Side-chain swaps in a minibinder against a tick Rho termination factor-like domain

The site poses a problem of charge: much of its surface is glutamate and aspartate, with nonpolar side chains and exposed backbone in between. A binder must complement these acids while competing with the water that solvates them. The target is the Rho termination factor-like N-terminal domain-containing protein of Rhipicephalus sanguineus, possibly one domain of the full protein. All structures and binding effects described here are computed, and none is measured.

Target sequence: MDIRKLTKDELLLLAEELGVEVSQKMRKPEIRCAIQEVDFEEDEIAEAWEKNAALRKNGQKLEKEKNRGNKGKLS

Starting binder sequence: SRRRRRRRIRRLIELYLKQISMALRRVRRYQRANPGNVELVRILIILIILDYILEYLLKRGGFDEYDERQVRRIMRDFKRVTRRSKRVIRALKQ

Predicted complex (target, then binder):
């Protein structure tokens, strides 16, 4: 996976999953360098990215099911 | 402020526990595949000890300046051990 193509928000999420200290004040290239400095293996980065995608999908599904179940019923 | 700094130390510990978890998984896999490799066993023991100390600090809480220095020392030890583990693993792949 090529982290150079990720957006700043995606890099922040990836860094959180990899345990890399970054902040929203950092610029995108600085966040990328911080991740690269740890020298992760490609499979470690890919696994962190897949976990991030799965967590995002599950959170969205849970919110949609809660909203659908309660508010549309009483009309 | 001192409260903001304490929250930052706790976050650093949590971030490094994630990195240690990944390193432990990788070293265990190679150690199981190479049971006679003494260096992998030594690396694994060090990672387990670093993980234990960080988990202890996280559970205890109450981070002062002495604790911050200890966390930063553990971070340096972890980086050194991780680089050593990558060299050992790279040699086994050849």
């Amino acid at each position: 996976m090529d982290i150079r193509k990720l957006t700043k928000d995606e890099l922040l999420l990836l860094a959180e999953e990899l345990g890399v200290e970054v902040s929203q004040k950092m610029r995108k290239p600085e966040i990328r360098c911080a991740i690269q400095e740890v020298d992760f293996e490609e499979d470690e980065i890919a696994e962190a990215w897949e976990k991030n995608a799965a967590l995002r999908k599950n959170g969205q599904k849970l919110e949609k099911e809660k909203n659908r179940g309660n508010k549309g019923k009483l009309s | 402020s001192r409260r903001r700094r304490r929250r930052r130390i706790r976050r650093l510990i949590e971030l490094y526990l994630k990195q240690i978890s990944m390193a432990l998984r990788r070293v265990r896999r190679y150690q199981r595949a190479n049971p006679g490799n003494v260096e992998l066993v030594r690396i694994l023991i060090i990672l387990i000890i670093l993980d234990y100390i960080l988990e202890y600090l996280l559970k205890r809480g109450g981070f002062d300046e002495y604790d911050e220095r200890q966390v930063r020392r553990i971070m340096r030890d972890f980086k050194r051990v991780t680089r050593r583990s990558k060299r050992v693993i790279r040699a086994l792949k050849q």

The 94-residue binder meets the target mainly through helix 1, with a further contact from helix 3. Each mutant is made from, and compared with, the best design so far, called the template. Swaps always refer to the binder.

Mutant 1. L12K and L15R replace two helix 1 leucines. Leu12 only grazes target Glu21, while Leu15 rests against target Gly19 and Glu21. If both swaps are made, the binder is predicted to bind about equally well. The mutant has no reliable pose, so this verdict is uncertain and no new contacts can be assigned. Adding positive charge near an acid brings no evident benefit here, and the starting design remains the template.

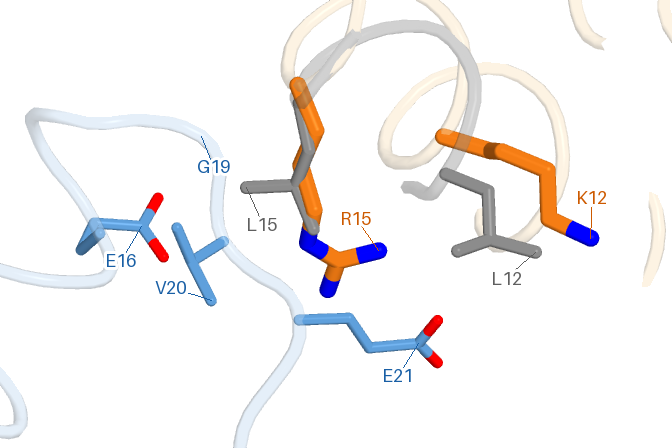
L12K and L15R near target Glu16, Gly19 and Glu21, with old side chains in gray, new ones in orange and target residues in blue. Dashes in these pictures mark polar contacts in a single prediction; a bond that most other predictions lack is treated as absent in the text.

Mutant 2. M22F changes a helix 1 methionine that lies against target Leu18 and Phe40. The variant, modelled in complex with the target, is seemingly a far stronger binder. Phe22 keeps both partners and also packs against target Glu44. Elsewhere, binder Lys86 gains packing with target Asp39, and binder Arg25 no longer sits close to the like charge of target Lys51. A broad, rigid ring probably covers this nonpolar patch better than a flexible methionine does. M22F enters the template.

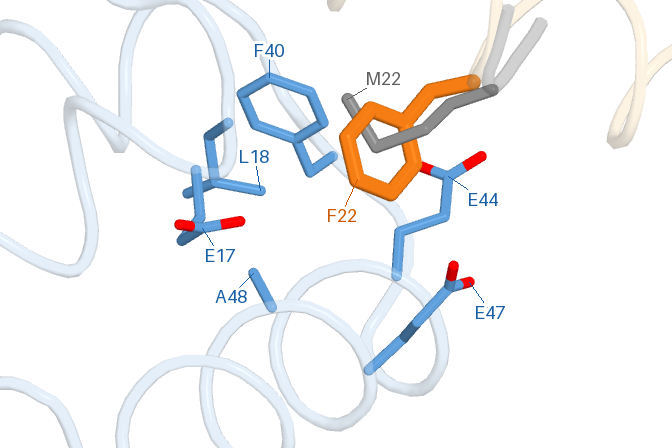
M22F with target Leu18, Phe40, Glu44 and neighbouring residues.

Mutant 3. R26Y replaces a helix 1 arginine that packs against target Glu41 and forms a salt bridge with target Glu44. Were the binder to take on this swap, the predicted result would be a large loss of binding. No dependable pose emerges. Tyrosine offers bulk and a hydroxyl but no positive charge, which these two acids likely call for. Arg26 stays.

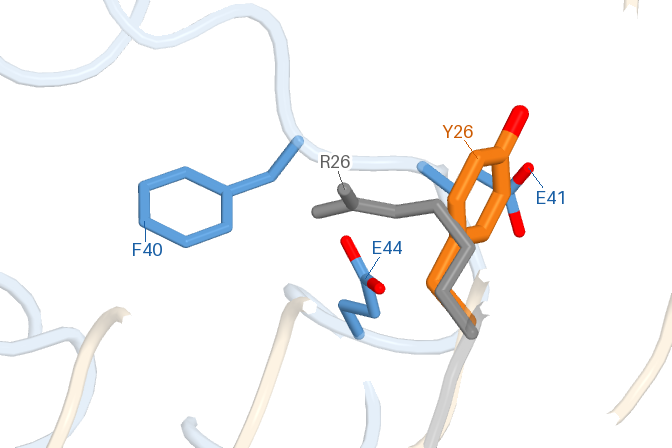
R26Y, laid onto the template's pose, beside target Phe40, Glu41 and Glu44.

Mutant 4. R26N puts a small amide in place of the same arginine, the partner of target Glu41 and Glu44. If this swap is made, the binder is expected to bind far worse. Its placement is again uncertain. Since both a large and a small neutral residue fare badly, the position appears to need arginine's combination of reach and charge. The template is unchanged.

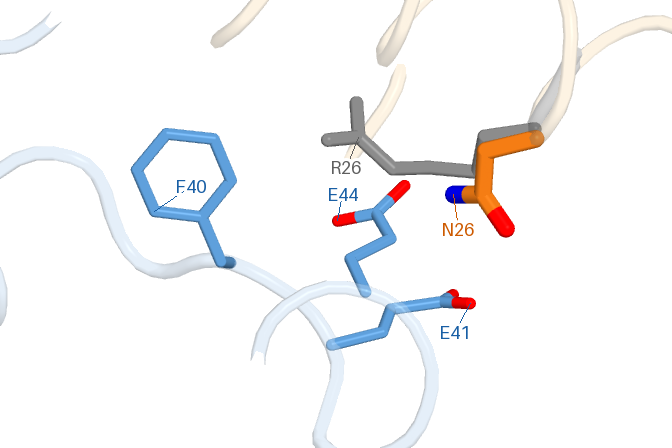
R26N, laid onto the template's pose, beside target Phe40, Glu41 and Glu44.

Mutant 5. K18E, R25P and R29E alter three basic residues of helix 1. Lys18 forms a salt bridge with target Glu16, hydrogen-bonds to its backbone and packs against target Gly19. Arg25 pairs with target Glu47, and Arg29 with target Glu41 and Asp43. The modelled variant is seemingly a much weaker binder. It has no trustworthy pose. Two charge reversals would set acids against acids, and proline tends to disrupt a helix, but the contributions cannot be separated. None is kept.

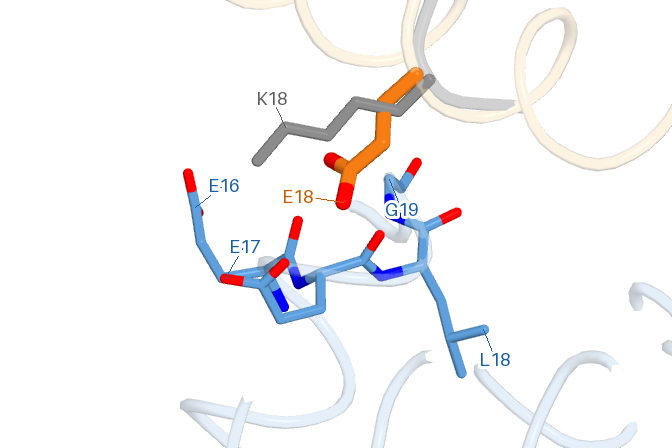
K18E, laid onto the template's pose, with target Glu16 through Gly19.

Mutant 6. K18Y, R29Y and K86N affect Lys18, the partner of target Glu16; Arg29, the partner of target Glu41 and Asp43; and Lys86 on helix 3. Lys86 hydrogen-bonds to the backbone of target Val38 and Asp39, and also packs and ion-pairs with Asp39. Were the binder to adopt all three, a large loss of binding would be expected. The complex cannot be modelled with confidence. No acid is introduced, so losing the salt bridges may be enough, although the bulky tyrosines could contribute. The template stands.

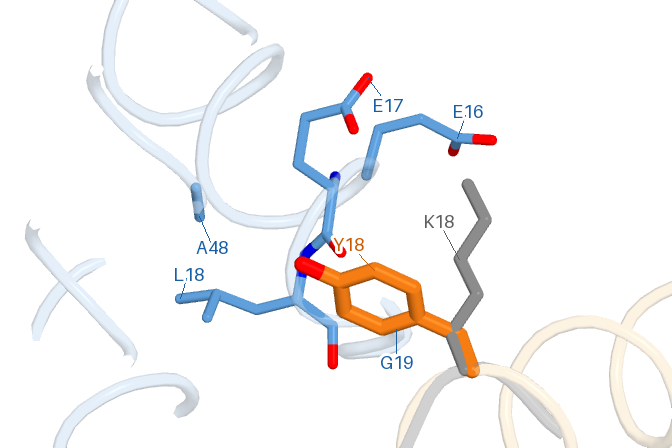
K18Y, laid onto the template's pose, with target Glu16 through Gly19 and Ala48.

Mutant 7. R90Y replaces a helix 3 arginine that has no steady contact with the target. If it is made, the binder is predicted to bind about as well as before. Tyr90 finds no lasting partner either, suggesting that this charge matters little because it is unpaired. The swap is not carried forward.

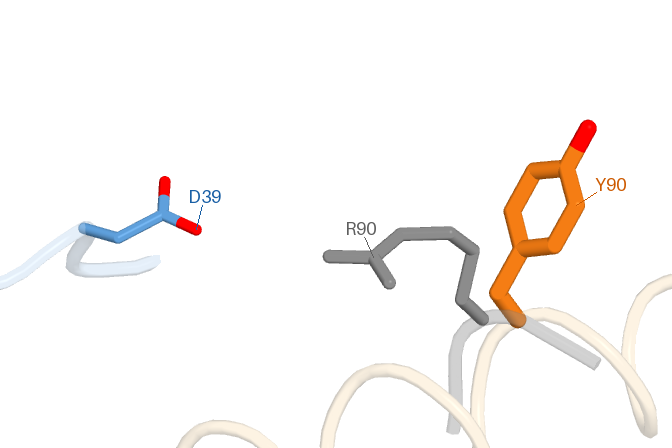
R90Y with target Asp39.

Mutant 8. F22M and R25V restore methionine where Phe22 touches target Leu18, Phe40 and Glu44, and replace the arginine paired with target Glu47. Modelled with the target, this variant appears to be a far weaker binder. No reliable pose is found. Mutant 2 suggests that giving up the ring is costly by itself, and valine cannot form the salt bridge, which may add to the loss. Phe22 and Arg25 remain.

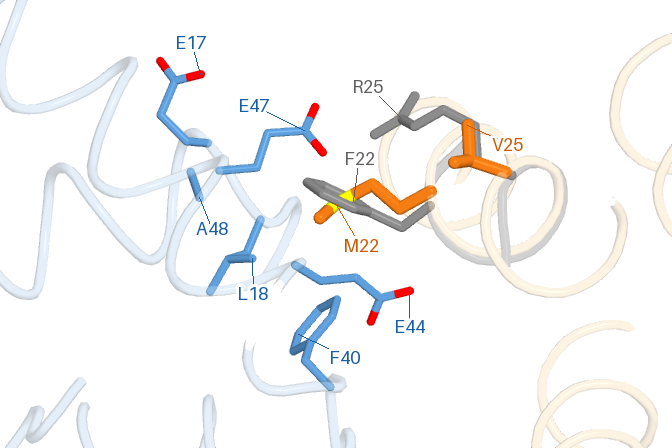
F22M and R25V, laid onto the template's pose, near target Leu18, Phe40, Glu44 and Glu47.

Mutant 9. L15N, F22I and R90E change Leu15, which touches target Gly19 and Glu21; Phe22, on the patch around target Leu18 and Phe40; and Arg90, which lacks a steady partner. Were these swaps made, the predicted result would be a loss of binding. Asn15 retains only Gly19, Ile22 touches the same three residues as phenylalanine, and Glu90 remains unengaged. Binder Arg11 loses its salt bridge to target Glu16, and binder Arg25 again approaches target Lys51. Poorer packing at positions 15 and 22 is plausible, though no one swap can be blamed. The template is retained.

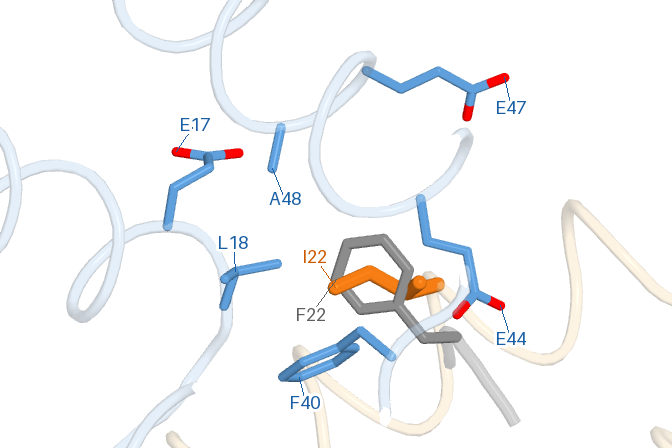
F22I with target Leu18, Phe40, Glu44 and neighbouring residues.

Mutant 10. L15Q, R25Q and R29L replace the leucine against target Gly19 and Glu21, the arginine paired with target Glu47, and the arginine paired with target Glu41 and Asp43. If all three are made, the binder is computed to bind far worse. Its position on the target is unresolved. Neutralizing two paired arginines is a likely cause, with the share of L15Q unknown. The swaps are dropped.

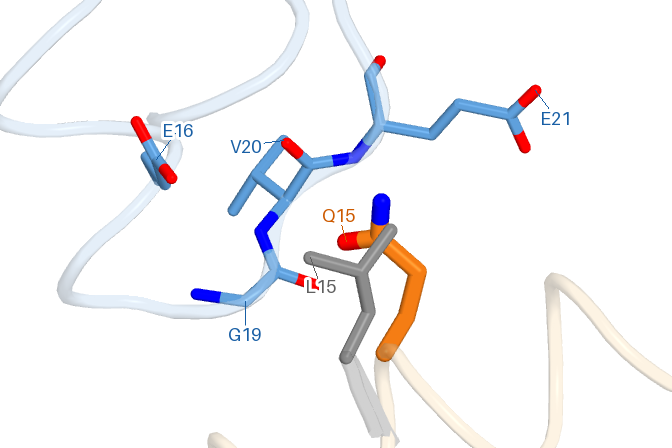
L15Q with target Glu16, Gly19, Val20 and Glu21.

Mutant 11. K18E, Q19E and F22V fall in the middle of helix 1. Lys18 engages target Glu16, and Phe22 covers target Leu18 and Phe40. Gln19 hydrogen-bonds to the backbone of target Gly19 and packs against that residue and target Val38. The modelled variant is seemingly a much weaker binder. It yields no dependable pose. Two new acids face an acidic surface, glutamate lacks glutamine's hydrogen-bond donor, and valine covers less area than phenylalanine; any of these may contribute. The template is unchanged.

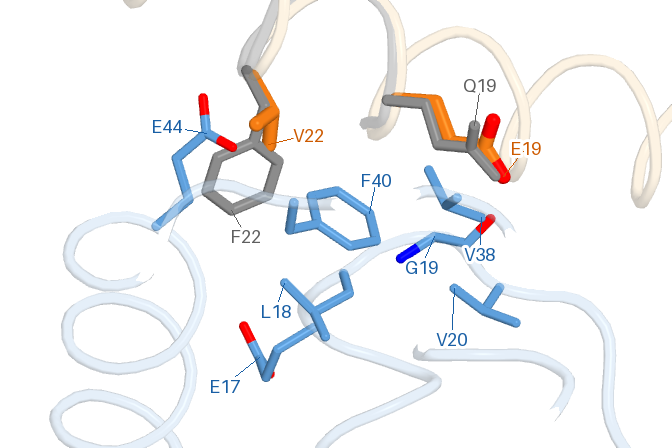
Q19E and F22V, laid onto the template's pose, near target Leu18, Gly19, Val38 and Phe40.

Mutant 12. K18H alone replaces the lysine that contacts target Gly19 and both the side chain and backbone of target Glu16. Were the binder to take on histidine here, the expected result would be a large loss of binding. No pose is well supported. Histidine is shorter and mostly uncharged at neutral pH, so it probably cannot reproduce lysine's two polar interactions. Lys18 stays.

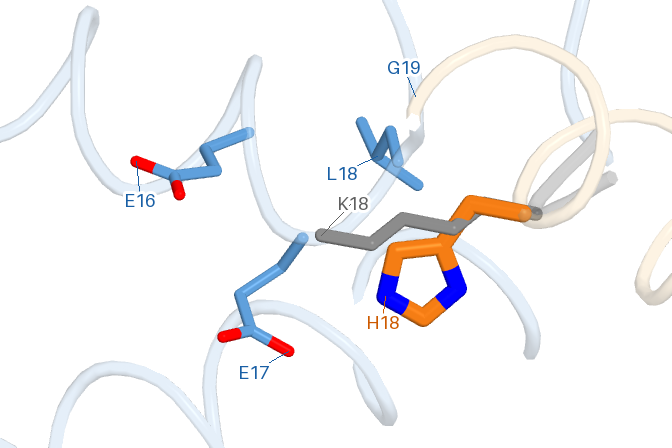
K18H, laid onto the template's pose, with target Glu16 through Gly19.

Mutant 13. L17A on helix 1 accompanies E55Q and L58Y on helix 2. None of the original residues touches the target steadily. If these swaps are made, the binder is predicted to bind better. Ala17, Gln55 and Tyr58 all pack against Leu74, in a loop at the target's C-terminus. Binder Lys18 adds packing with target Glu17, while binder Lys86 loses its salt bridge to target Asp39. The smaller alanine may make room for Leu74, with glutamine and tyrosine lining the space, but credit belongs to the group. All three enter the template.

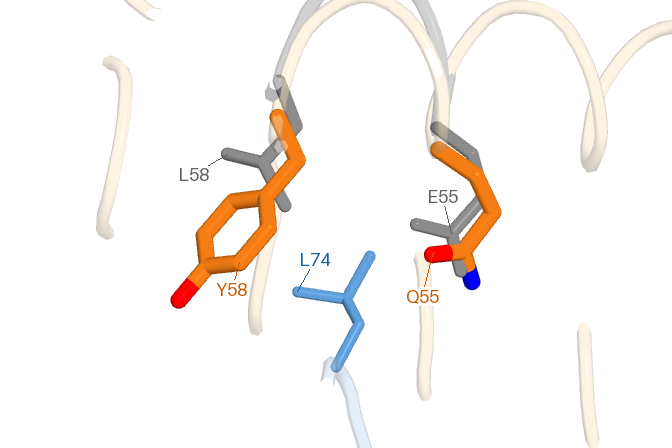
E55Q and L58Y with target Leu74.

Mutant 14. Q70I changes a helix 3 glutamine without a steady target contact. The modelled variant is seemingly no different as a binder. Ile70 also stays clear of the target, so its nonpolar surface presumably has nothing there to bury. Gln70 is kept.

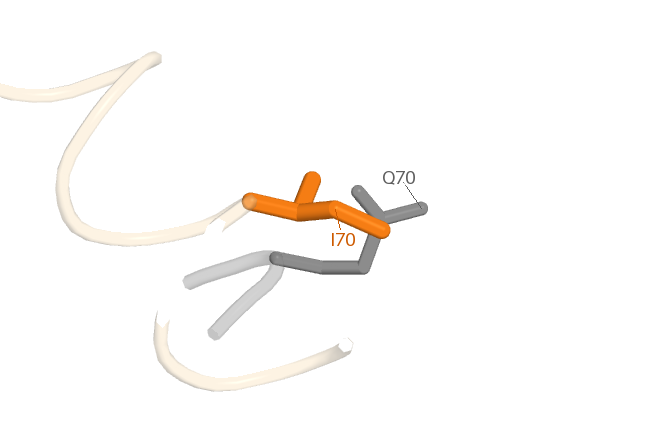
Q70I, with no target residue near enough to be drawn.

Mutant 15. R29K changes the helix 1 arginine, now paired only with target Glu41, and I48E changes a helix 2 isoleucine with no steady target contact. Were the binder to take on both, the predicted result would be an improvement in binding. Lys29 preserves the salt bridge, and Glu48 gains no lasting partner. The contacts do not explain the gain, nor show which swap provides it. Both enter the template.

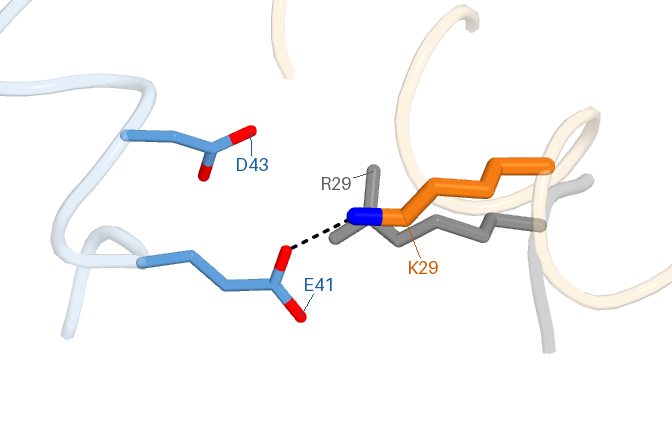
R29K with target Glu41 and Asp43.

Mutant 16. K18Y is made on its own. Lys18 retains its salt bridge and backbone hydrogen bond to target Glu16 and packs against target Glu17 and Gly19, but it also lies near the like charge of target Arg68. If this swap is made, the binder is expected to bind far worse. No reliable pose remains. As with histidine, a ring seems a poor substitute for a flexible, charged amine, and any relief of repulsion from Arg68 apparently fails to compensate. Lys18 is retained.

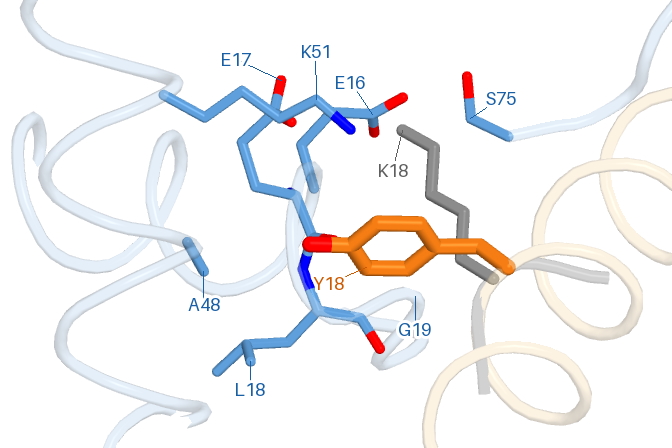
K18Y, laid onto the template's pose, near target Glu16 through Gly19, Lys51 and Ser75.

The best design overall is mutant 15, which carries L17A, M22F, R29K, I48E, E55Q and L58Y. It is predicted to bind far better than the starting design, and its interface is modelled with confidence.

Final binder sequence: SRRRRRRRIRRLIELYAKQISFALRRVRKYQRANPGNVELVRILIILEILDYILQYLYKRGGFDEYDERQVRRIMRDFKRVTRRSKRVIRALKQ

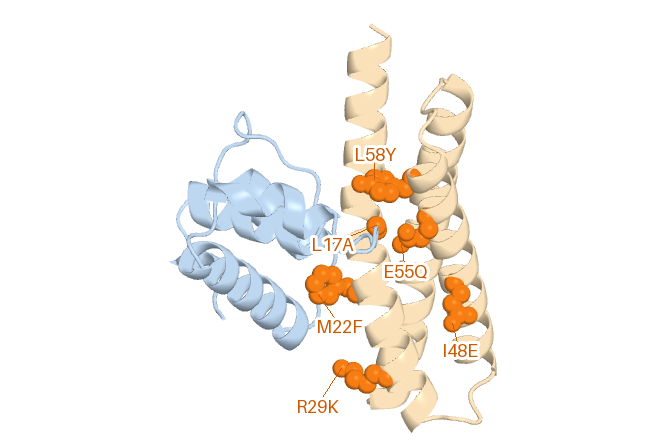
The final complex, with the target in pale blue, the binder in pale orange and side chains that differ from the start as orange spheres.

The predictions favor a binder with an aromatic anchor flanked by long, positive side chains. Phenylalanine is preferred to methionine at binder position 22, over target Leu18 and Phe40. Binder Lys18, paired with target Glu16, and Arg26, paired with target Glu44, have the clearest support from single swaps. Evidence for positive charge at binder position 25, facing target Glu47, and position 29, facing target Glu41, comes from combined swaps, and lysine suffices at 29.

Around this core, binder Ala17, Gln55 and Tyr58 are favored as a set against target Leu74. The modelled interface also uses binder Arg11 at target Glu16, Leu15 and Gln19 at the target's Gly19 loop, Tyr30 hydrogen-bonded to target Glu41, and Lys86 at target Val38 and Asp39, though none is tested alone. The predictions argue against neutralizing or reversing the paired charges of helix 1, placing a ring at position 18, or shrinking the side chain at 22. Single swaps at positions 70 and 90, which make no steady contact, bring no predicted gain.